Designing a minibinder against ribonuclease VapC

The target is VapC, a bacterial ribonuclease of the kind found in toxin-antitoxin systems.

Target sequence: MGILEAITGTRVYLDTNIFIYAVEGYAEFQALLNELFEAFDNGSLKAITSELTLAEVLVKPLIENNTEVCLIYENAIQNSQLLKVVPINRKILIESARLRTMINLRLPDAIHGATAILNGCETFLTNDKRLEALSGINVLILSNLLSS

Starting binder, 66 residues: DEEEELSPEEEEEIKREATRLYRERVRRVRESPDMSDEEKRRLIGALKLARRFNFRSFVELLRRLQ

Predicted structure:
């Protein structure tokens, strides 16, 4: 089953790992991510993520003093016609705390989950199986789509 | 904070420039003697991502980084 067939609705939340996999160019994910990103390009899907994603992707290039990759990430992860980048606000933080009482999630994962839920995302795309416990949203594990 | 709206023709022209700048930068990265294969792959992946999500801002970024 292809990734587009697995997606519910049109608003797709992308967690940090999706951006990292796209940048690192892992061969096993290349075809799936190309298909996904083409759907964003043509407007059939809307990508949503969190400002938290920027903080998470910048760590490695900052440690490596790779200024160019830092600037490129900052450019890529900002609001545009194709990508909504949601600020972390008090409603998201309160919902994150609620999620952590019901699901064994670390705080960053709970912030991603809360952001997706409160912004009406119908699909949550990740490779972290712990996020399958989120309710009320279609959680897609990217690696599961490789073997179907 | 959004820039002015562009006509479809102006948008297509900027998209073509973004593609041209992307291809030129990727070629230079692949030819670089100072980067490992992993560093090249990561930079190319980052360039691809940035061009996809905001081709206008990407053109401006690449012109500054020349």
């Amino acid at each position: 089953m292809g990734i587009l067939e697995a997606i519910t609705g049109t608003r797709v939340y992308l967690d940090t790992n999706i951006f990292i996999y796209a940048v690192e160019g892992y061969a096993e994910f290349q075809a799936l991510l190309n298909e996904l990103f083409e759907a964003f390009d043509n407007g059939s899907l809307k990508a949503i993520t969190s400002e938290l994603t920027l903080a998470e992707v910048l760590v490695k290039p900052l440690i490596e003093n790779n200024t160019e990759v830092c600037l490129i990430y900052e450019n890529a992860i900002q609001n545009s016609q194709l990508l909504k980048v949601v600020p972390i606000n008090r409603k998201i933080l309160i919902e994150s705390a609620r999620l952590r009482t019901m699901i064994n999630l670390r705080l960053p994962d709970a912030i991603h989950g809360a952001t997706a839920i409160l912004n009406g995302c119908e699909t949550f795309l990740t490779n972290d199986k712990r996020l399958e416990a989120l309710s009320g949203i279609n959680v897609l594990i990217l690696s599961n789509l490789l073997s179907s | 904070d959004e820039e002015e709206e562009l006509s479809p023709e102006e948008e297509e022209e900027i998209k073509r420039e973004a593609t041209r700048l992307y291809r030129e930068r990727v070629r230079r990265v692949r030819e670089s003697p100072d980067m490992s294969d992993e560093e090249k792959r990561r930079l190319i992946g980052a360039l691809k991502l940035a061009r996809r999500f905001n081709f206008r801002s990407f053109v401006e970024l690449l012109r500054r980084l020349q």

The site is mostly helical, with nonpolar target residues such as Phe19, Val23, Phe37 and Ile72, charged ones such as Glu24, Lys60 and Glu68, and a loop around Ser80. The binder meets it mainly through its second helix.

All structures and binding changes here are computed rather than measured, and each outcome reflects how a model rates the variant's interface. Each variant makes one edit to the reference, the best design so far.

1. Problem: The binder's Ala50, in the second helix, rests against target Ala76. What does A50F do? Solution: The edit is predicted to be neutral, and the reference stays. The ring adds contact with target Ile72 and Asn75, but binder Ser57 loses its hydrogen bonding to Asn75, so gain and loss may cancel.

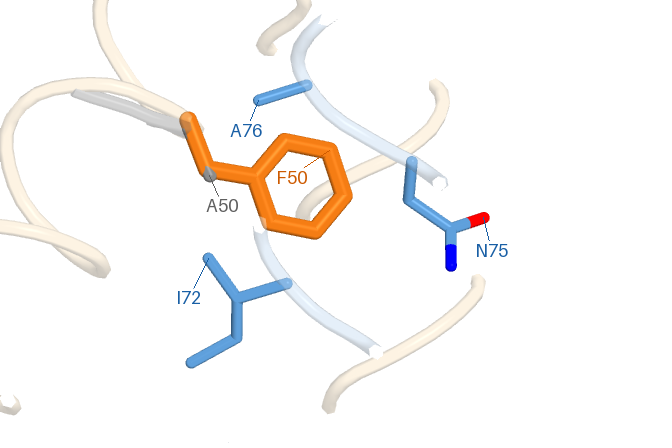
A50F, with the old side chain in gray, the new one in orange, and target Ile72, Asn75 and Ala76 in blue. Each close-up shows one of several predicted models, with close polar atoms joined by dashes; a bond that most other predictions lack is treated as absent in the text.

2. Problem: Further along that helix, binder Phe53 nestles among target Phe19, Phe37, Phe40, Ala47, Leu82 and Leu83. How does F53H fare? Solution: It ranks far lower and is dropped. The model finds no reliable placement for the binder. Histidine's polar ring is probably costly to bury in so greasy a pocket.

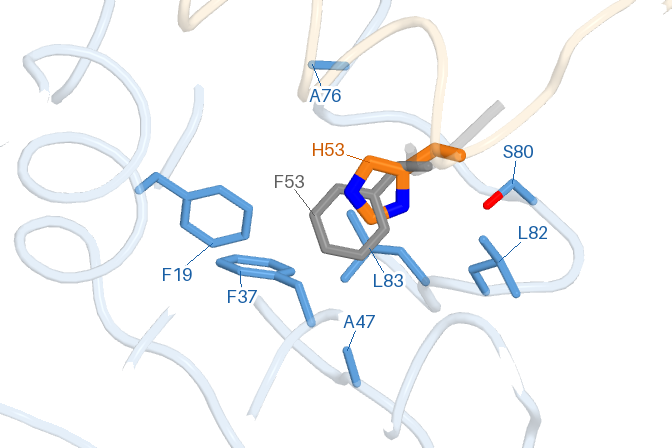
F53H beside target Phe19, Phe37, Leu82 and Leu83.

3. Problem: Binder Arg42, in the second helix, forms salt bridges with target Glu24 and Glu64 but lies near the positive Lys60. What follows from R42Y? Solution: Computed binding goes up, and this variant becomes the reference. Tyrosine lies against target Val23, Glu24, Lys60 and Val69, while binder Asn54 gains hydrogen bonds to the target backbone. Broader packing and relief from charge repulsion seem to outweigh the lost salt bridges.

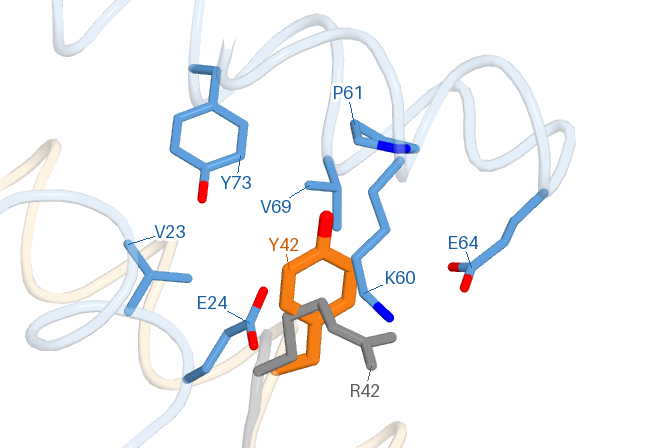
R42Y among target Val23, Glu24, Lys60, Glu64 and Val69.

4. Problem: Binder Phe53 occupies the pocket lined by target Phe19, Phe37 and Leu83. What is the effect of F53I? Solution: The variant is expected to be a stronger binder and is carried forward. Isoleucine touches target Phe37, Ala76 and Leu83 and keeps the backbone hydrogen bond to Ser80. Binder Ala46 now reaches target Val69, and binder Leu49 regains target Phe37, suggesting that a smaller nonpolar side chain lets the helix seat better.

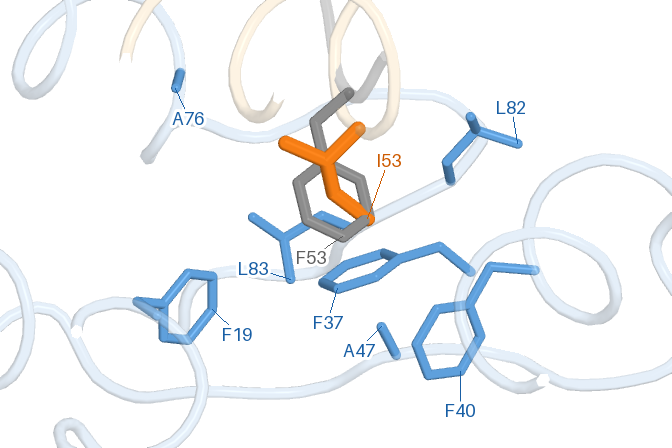
F53I with target Phe19, Phe37, Ala76 and Leu83.

5. Problem: Binder Leu43, in the second helix, leans on target Glu68. What happens with L43F? Solution: It ranks lower and is set aside. The ring extends to target Val69 and Ile72, but binder Ala46 loses target Val69 and binder Leu49 loses target Phe37. The extra bulk may disturb the seating of the helix.

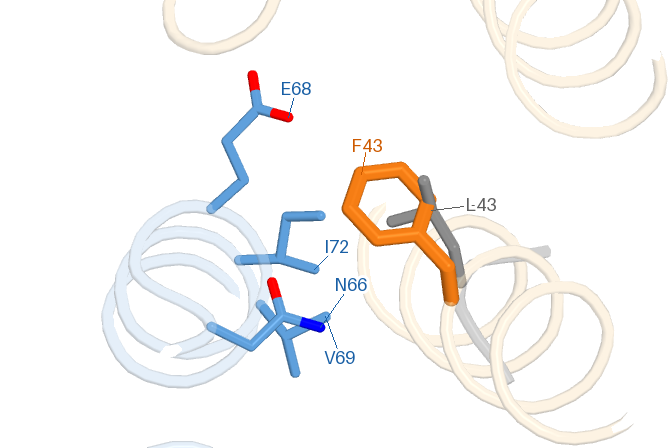
L43F near target Glu68, Val69 and Ile72.

6. Problem: Glu4, in the binder's opening loop, only grazes target Gln81. Does E4A matter? Solution: Computed binding is about unchanged, so the reference stands. Alanine makes no lasting contact, and this position probably contributes little.

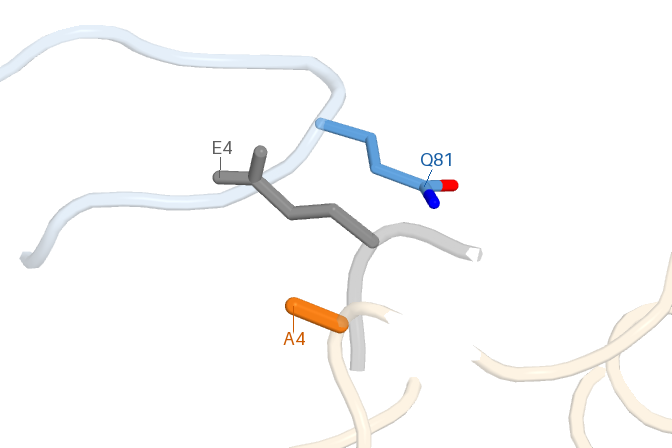
E4A and target Gln81.

7. Problem: Binder Ile53 sits against target Phe37, Ala76 and Leu83. How does I53E compare? Solution: The edit is predicted to be strongly deleterious and is discarded. No dependable bound structure emerges, probably because a charge would have to shed its water to enter a nonpolar pocket.

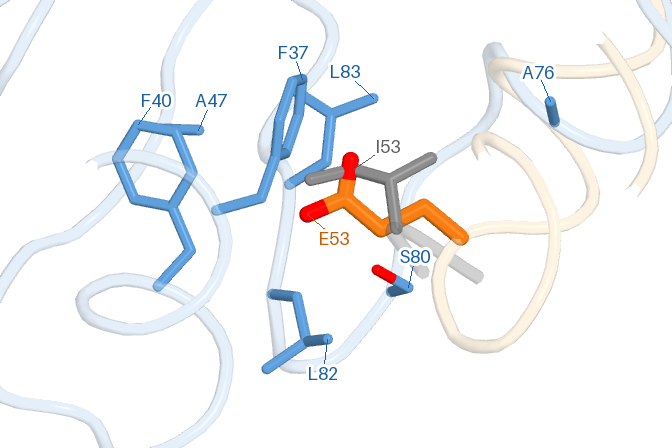
I53E laid onto the reference's pose, with target Phe37, Ala76 and Leu83.

8. Problem: Arg56, in the binder's third helix, brushes target Gln81. What does R56L bring? Solution: The variant ranks about level and is not kept. Leucine finds no stable partner, so it seems to point away from any useful surface.

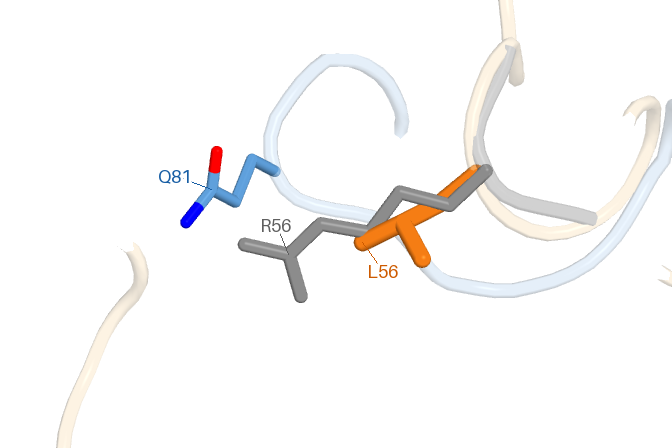
R56L and target Gln81.

9. Problem: Binder Phe55, also in the third helix, has no persistent contact with the target. What comes of F55L? Solution: Computed binding goes down, and the reference is retained. Leucine makes no persistent contact either, and other binder residues even gain some, so the contacts do not explain the decline.

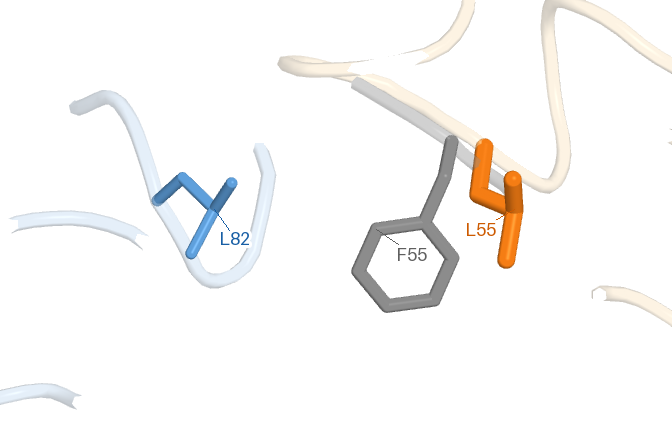
F55L near target Leu82.

10. Problem: Binder Ile53 contacts target Phe37, Ala76 and Leu83. Where does I53V rank? Solution: It ranks about the same, and isoleucine stays. Valine keeps Phe37, Ala76 and the backbone hydrogen bond to target Ser80, but gives up Leu83. The pocket appears to tolerate a shorter side chain that remains nonpolar.

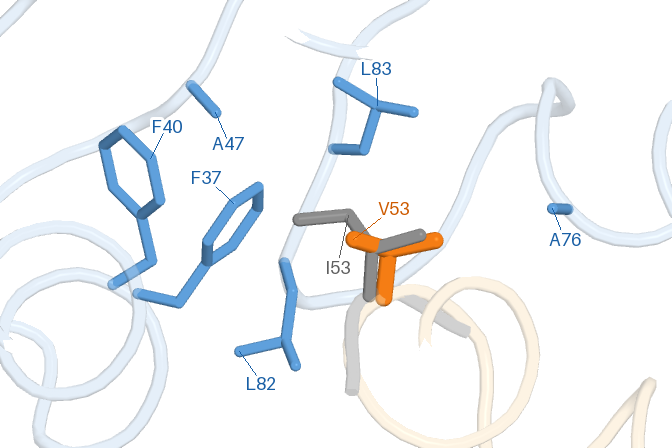
I53V with target Phe37, Ala76 and Leu83.

11. Problem: Binder Gly45, in the second helix, makes glancing contact with target Ala22 and Val23. What does G45E change? Solution: A much weaker binder is expected, and the edit is dropped. Glutamate presses on Val23, and binder Tyr42 loses its contact with target Glu24. A long, charged side chain probably fits poorly where the helix passes so close to a nonpolar surface.

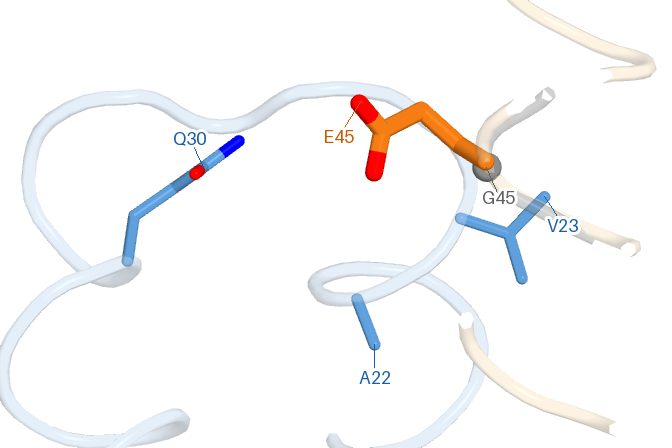
G45E beside target Ala22, Val23 and Gln30.

12. Problem: Binder Ala50 now only skims target Ile72 and Ala76. How does A50H do? Solution: The edit is predicted to be beneficial and joins the reference. Histidine lies against target Ile72, Asn75 and Ala76, and binder Ser57 still hydrogen-bonds to Asn75, now to its backbone. A polar ring may suit this partly polar spot better than phenylalanine, although A50F was tried on a different reference.

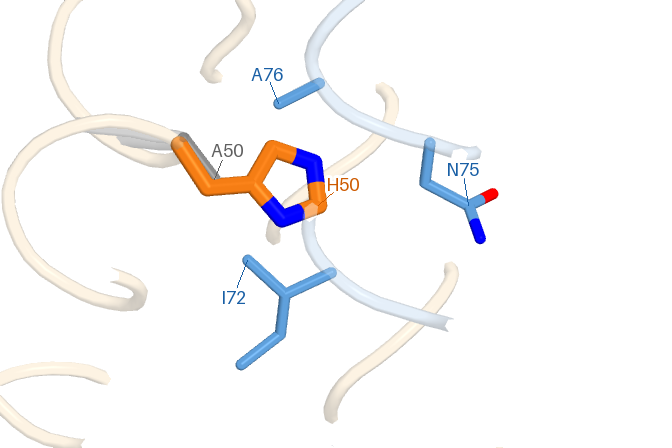
A50H against target Ile72, Asn75 and Ala76.

13. Problem: Lys15, in the binder's first helix, forms a salt bridge with target Asp41. What does the charge reversal K15E do? Solution: Computed binding holds about steady, and lysine is retained. Glutamate has no regular target contact, but binder Arg52 pairs with Asp41 instead, which may compensate.

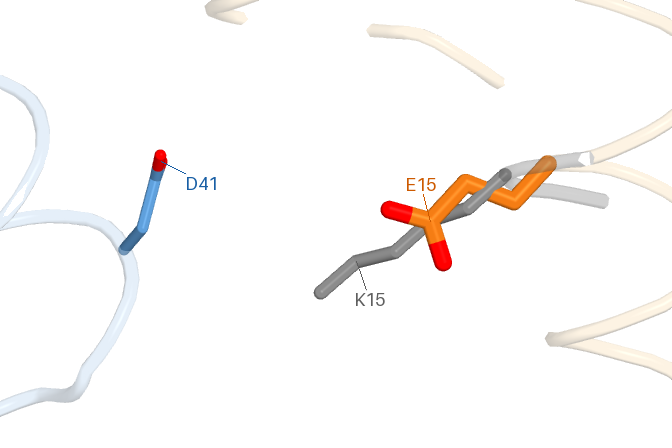
K15E and target Asp41.

14. Problem: Binder Phe55 now lightly touches target Gln81 and Leu82. What is the result of F55P? Solution: The edit is predicted to be neutral and is not adopted. Proline just brushes Leu82. It is often tolerated at the start of a helix, but the contacts do not show why it does better here than leucine did earlier.

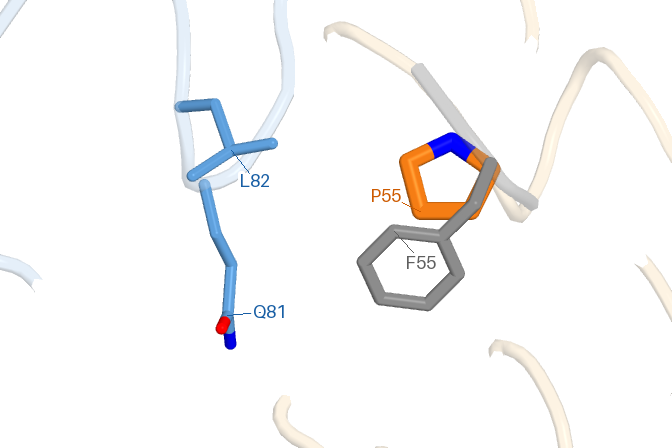
F55P near target Gln81 and Leu82.

15. Problem: Binder Leu49, in the second helix, is tucked against target Phe19, Val23 and Phe37. How does L49Q turn out? Solution: Computed binding falls sharply, and the variant is discarded. The model cannot settle on a trustworthy complex. Glutamine is similar in size to leucine, so its polar amide is the likely trouble on this hydrophobic patch.

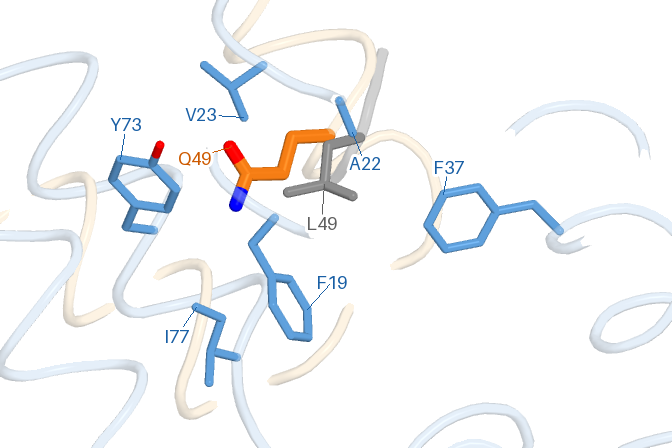
L49Q laid onto the reference's pose, with target Phe19, Val23 and Phe37.

16. Problem: With binder Leu49 on that same patch of target Phe19, Val23 and Phe37, what does L49I do? Solution: It ranks alongside the reference, which stays. Isoleucine keeps Val23 and Phe37 and trades Phe19 for target Ala22. Nonpolar character seems to matter more than exact shape.

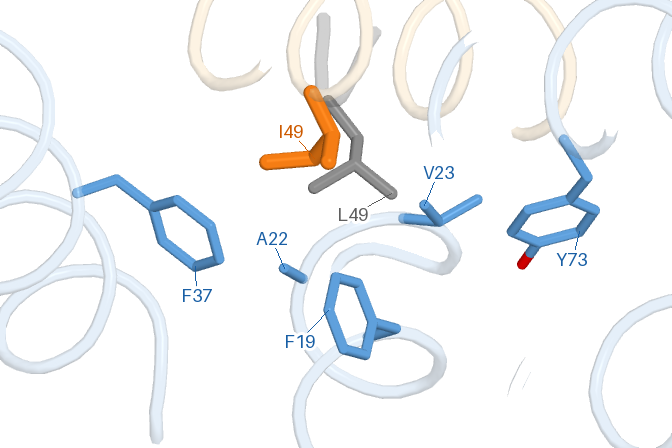
L49I with target Phe19, Ala22, Val23 and Phe37.

17. Problem: Binder Leu61, in the third helix, covers target Leu71, Ile72 and Asn75. What happens with L61R? Solution: The variant is expected to be a weaker binder and is left behind. Arginine keeps only Leu71, and the lost packing on Ile72 and Asn75 is the likely cost.

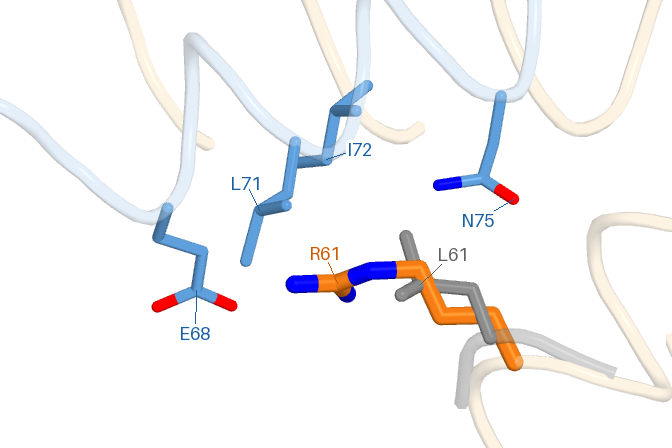
L61R near target Glu68, Leu71, Ile72 and Asn75.

18. Problem: Binder Lys48, in the second helix, is in faint contact with target Gln30 and Asn34. How does K48R compare? Solution: Computed binding hardly moves, so the reference is unchanged. Arginine hydrogen-bonds to the backbone of target Ala22, but such a bond may gain little over one with water.

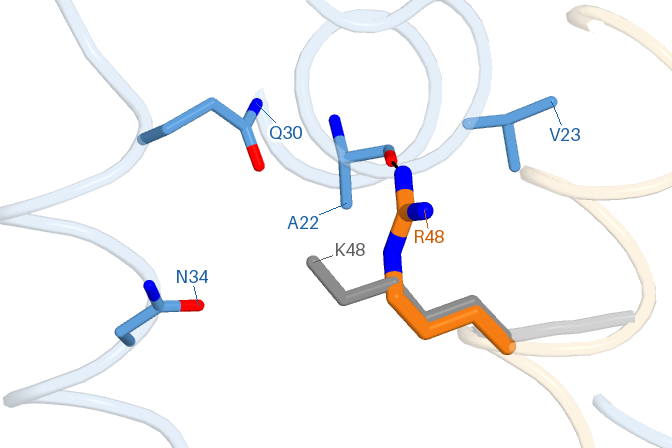
K48R with target Ala22, Gln30 and Asn34.

19. Problem: Binder Arg41, in the second helix, grazes target Val23. What is the effect of R41L? Solution: The edit is predicted to be neutral and is not kept. Leucine also just grazes Val23, probably from too far away for its hydrophobicity to help.

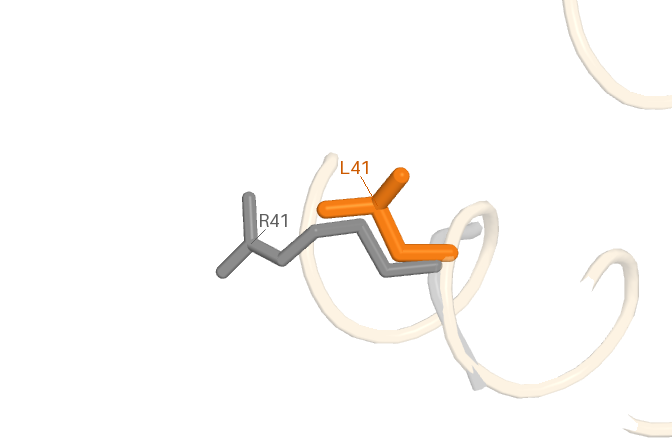
R41L, with no target residue close enough to be drawn.

The best design overall is variant 12, which combines R42Y, F53I and A50H. It ranks far higher than the start, and its interface is predicted with confidence.

Final sequence: DEEEELSPEEEEEIKREATRLYRERVRRVRESPDMSDEEKRYLIGALKLHRRINFRSFVELLRRLQ

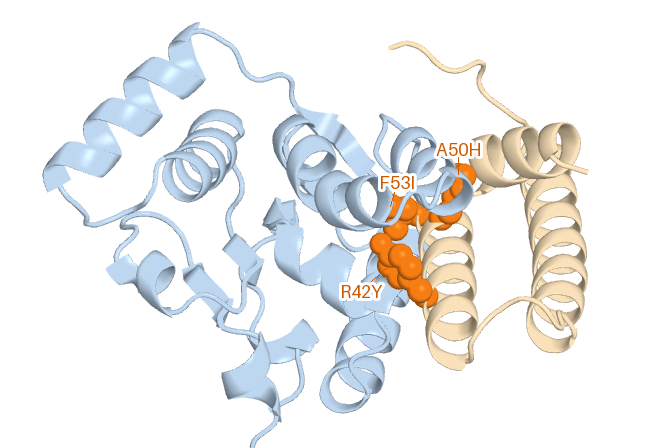
The final complex, with the target in pale blue, the binder in pale orange, and side chains that differ from the start as orange spheres.

What does this target want from a binder? The predictions favor a helix that places nonpolar side chains at binder positions 49 and 53, against target Phe19, Val23, Phe37 and Ala76. Leucine or isoleucine serves at 49. At 53, isoleucine ranks above phenylalanine, and valine does about as well as isoleucine. Around this core, the predictions favor tyrosine at binder position 42 across target Val23, Glu24, Lys60 and Val69, histidine at 50 beside target Asn75, and leucine at 61 over target Leu71 and Ile72.

They argue most strongly against polar or charged side chains at binder positions 49 and 53, and against glutamate in place of Gly45. Phenylalanine at 43, arginine at 61 and, for unclear reasons, leucine at 55 are also disfavored. The edits tried at outlying binder positions 4, 15, 41, 48 and 56 make little predicted difference, even when they remove a salt bridge or add a hydrogen bond.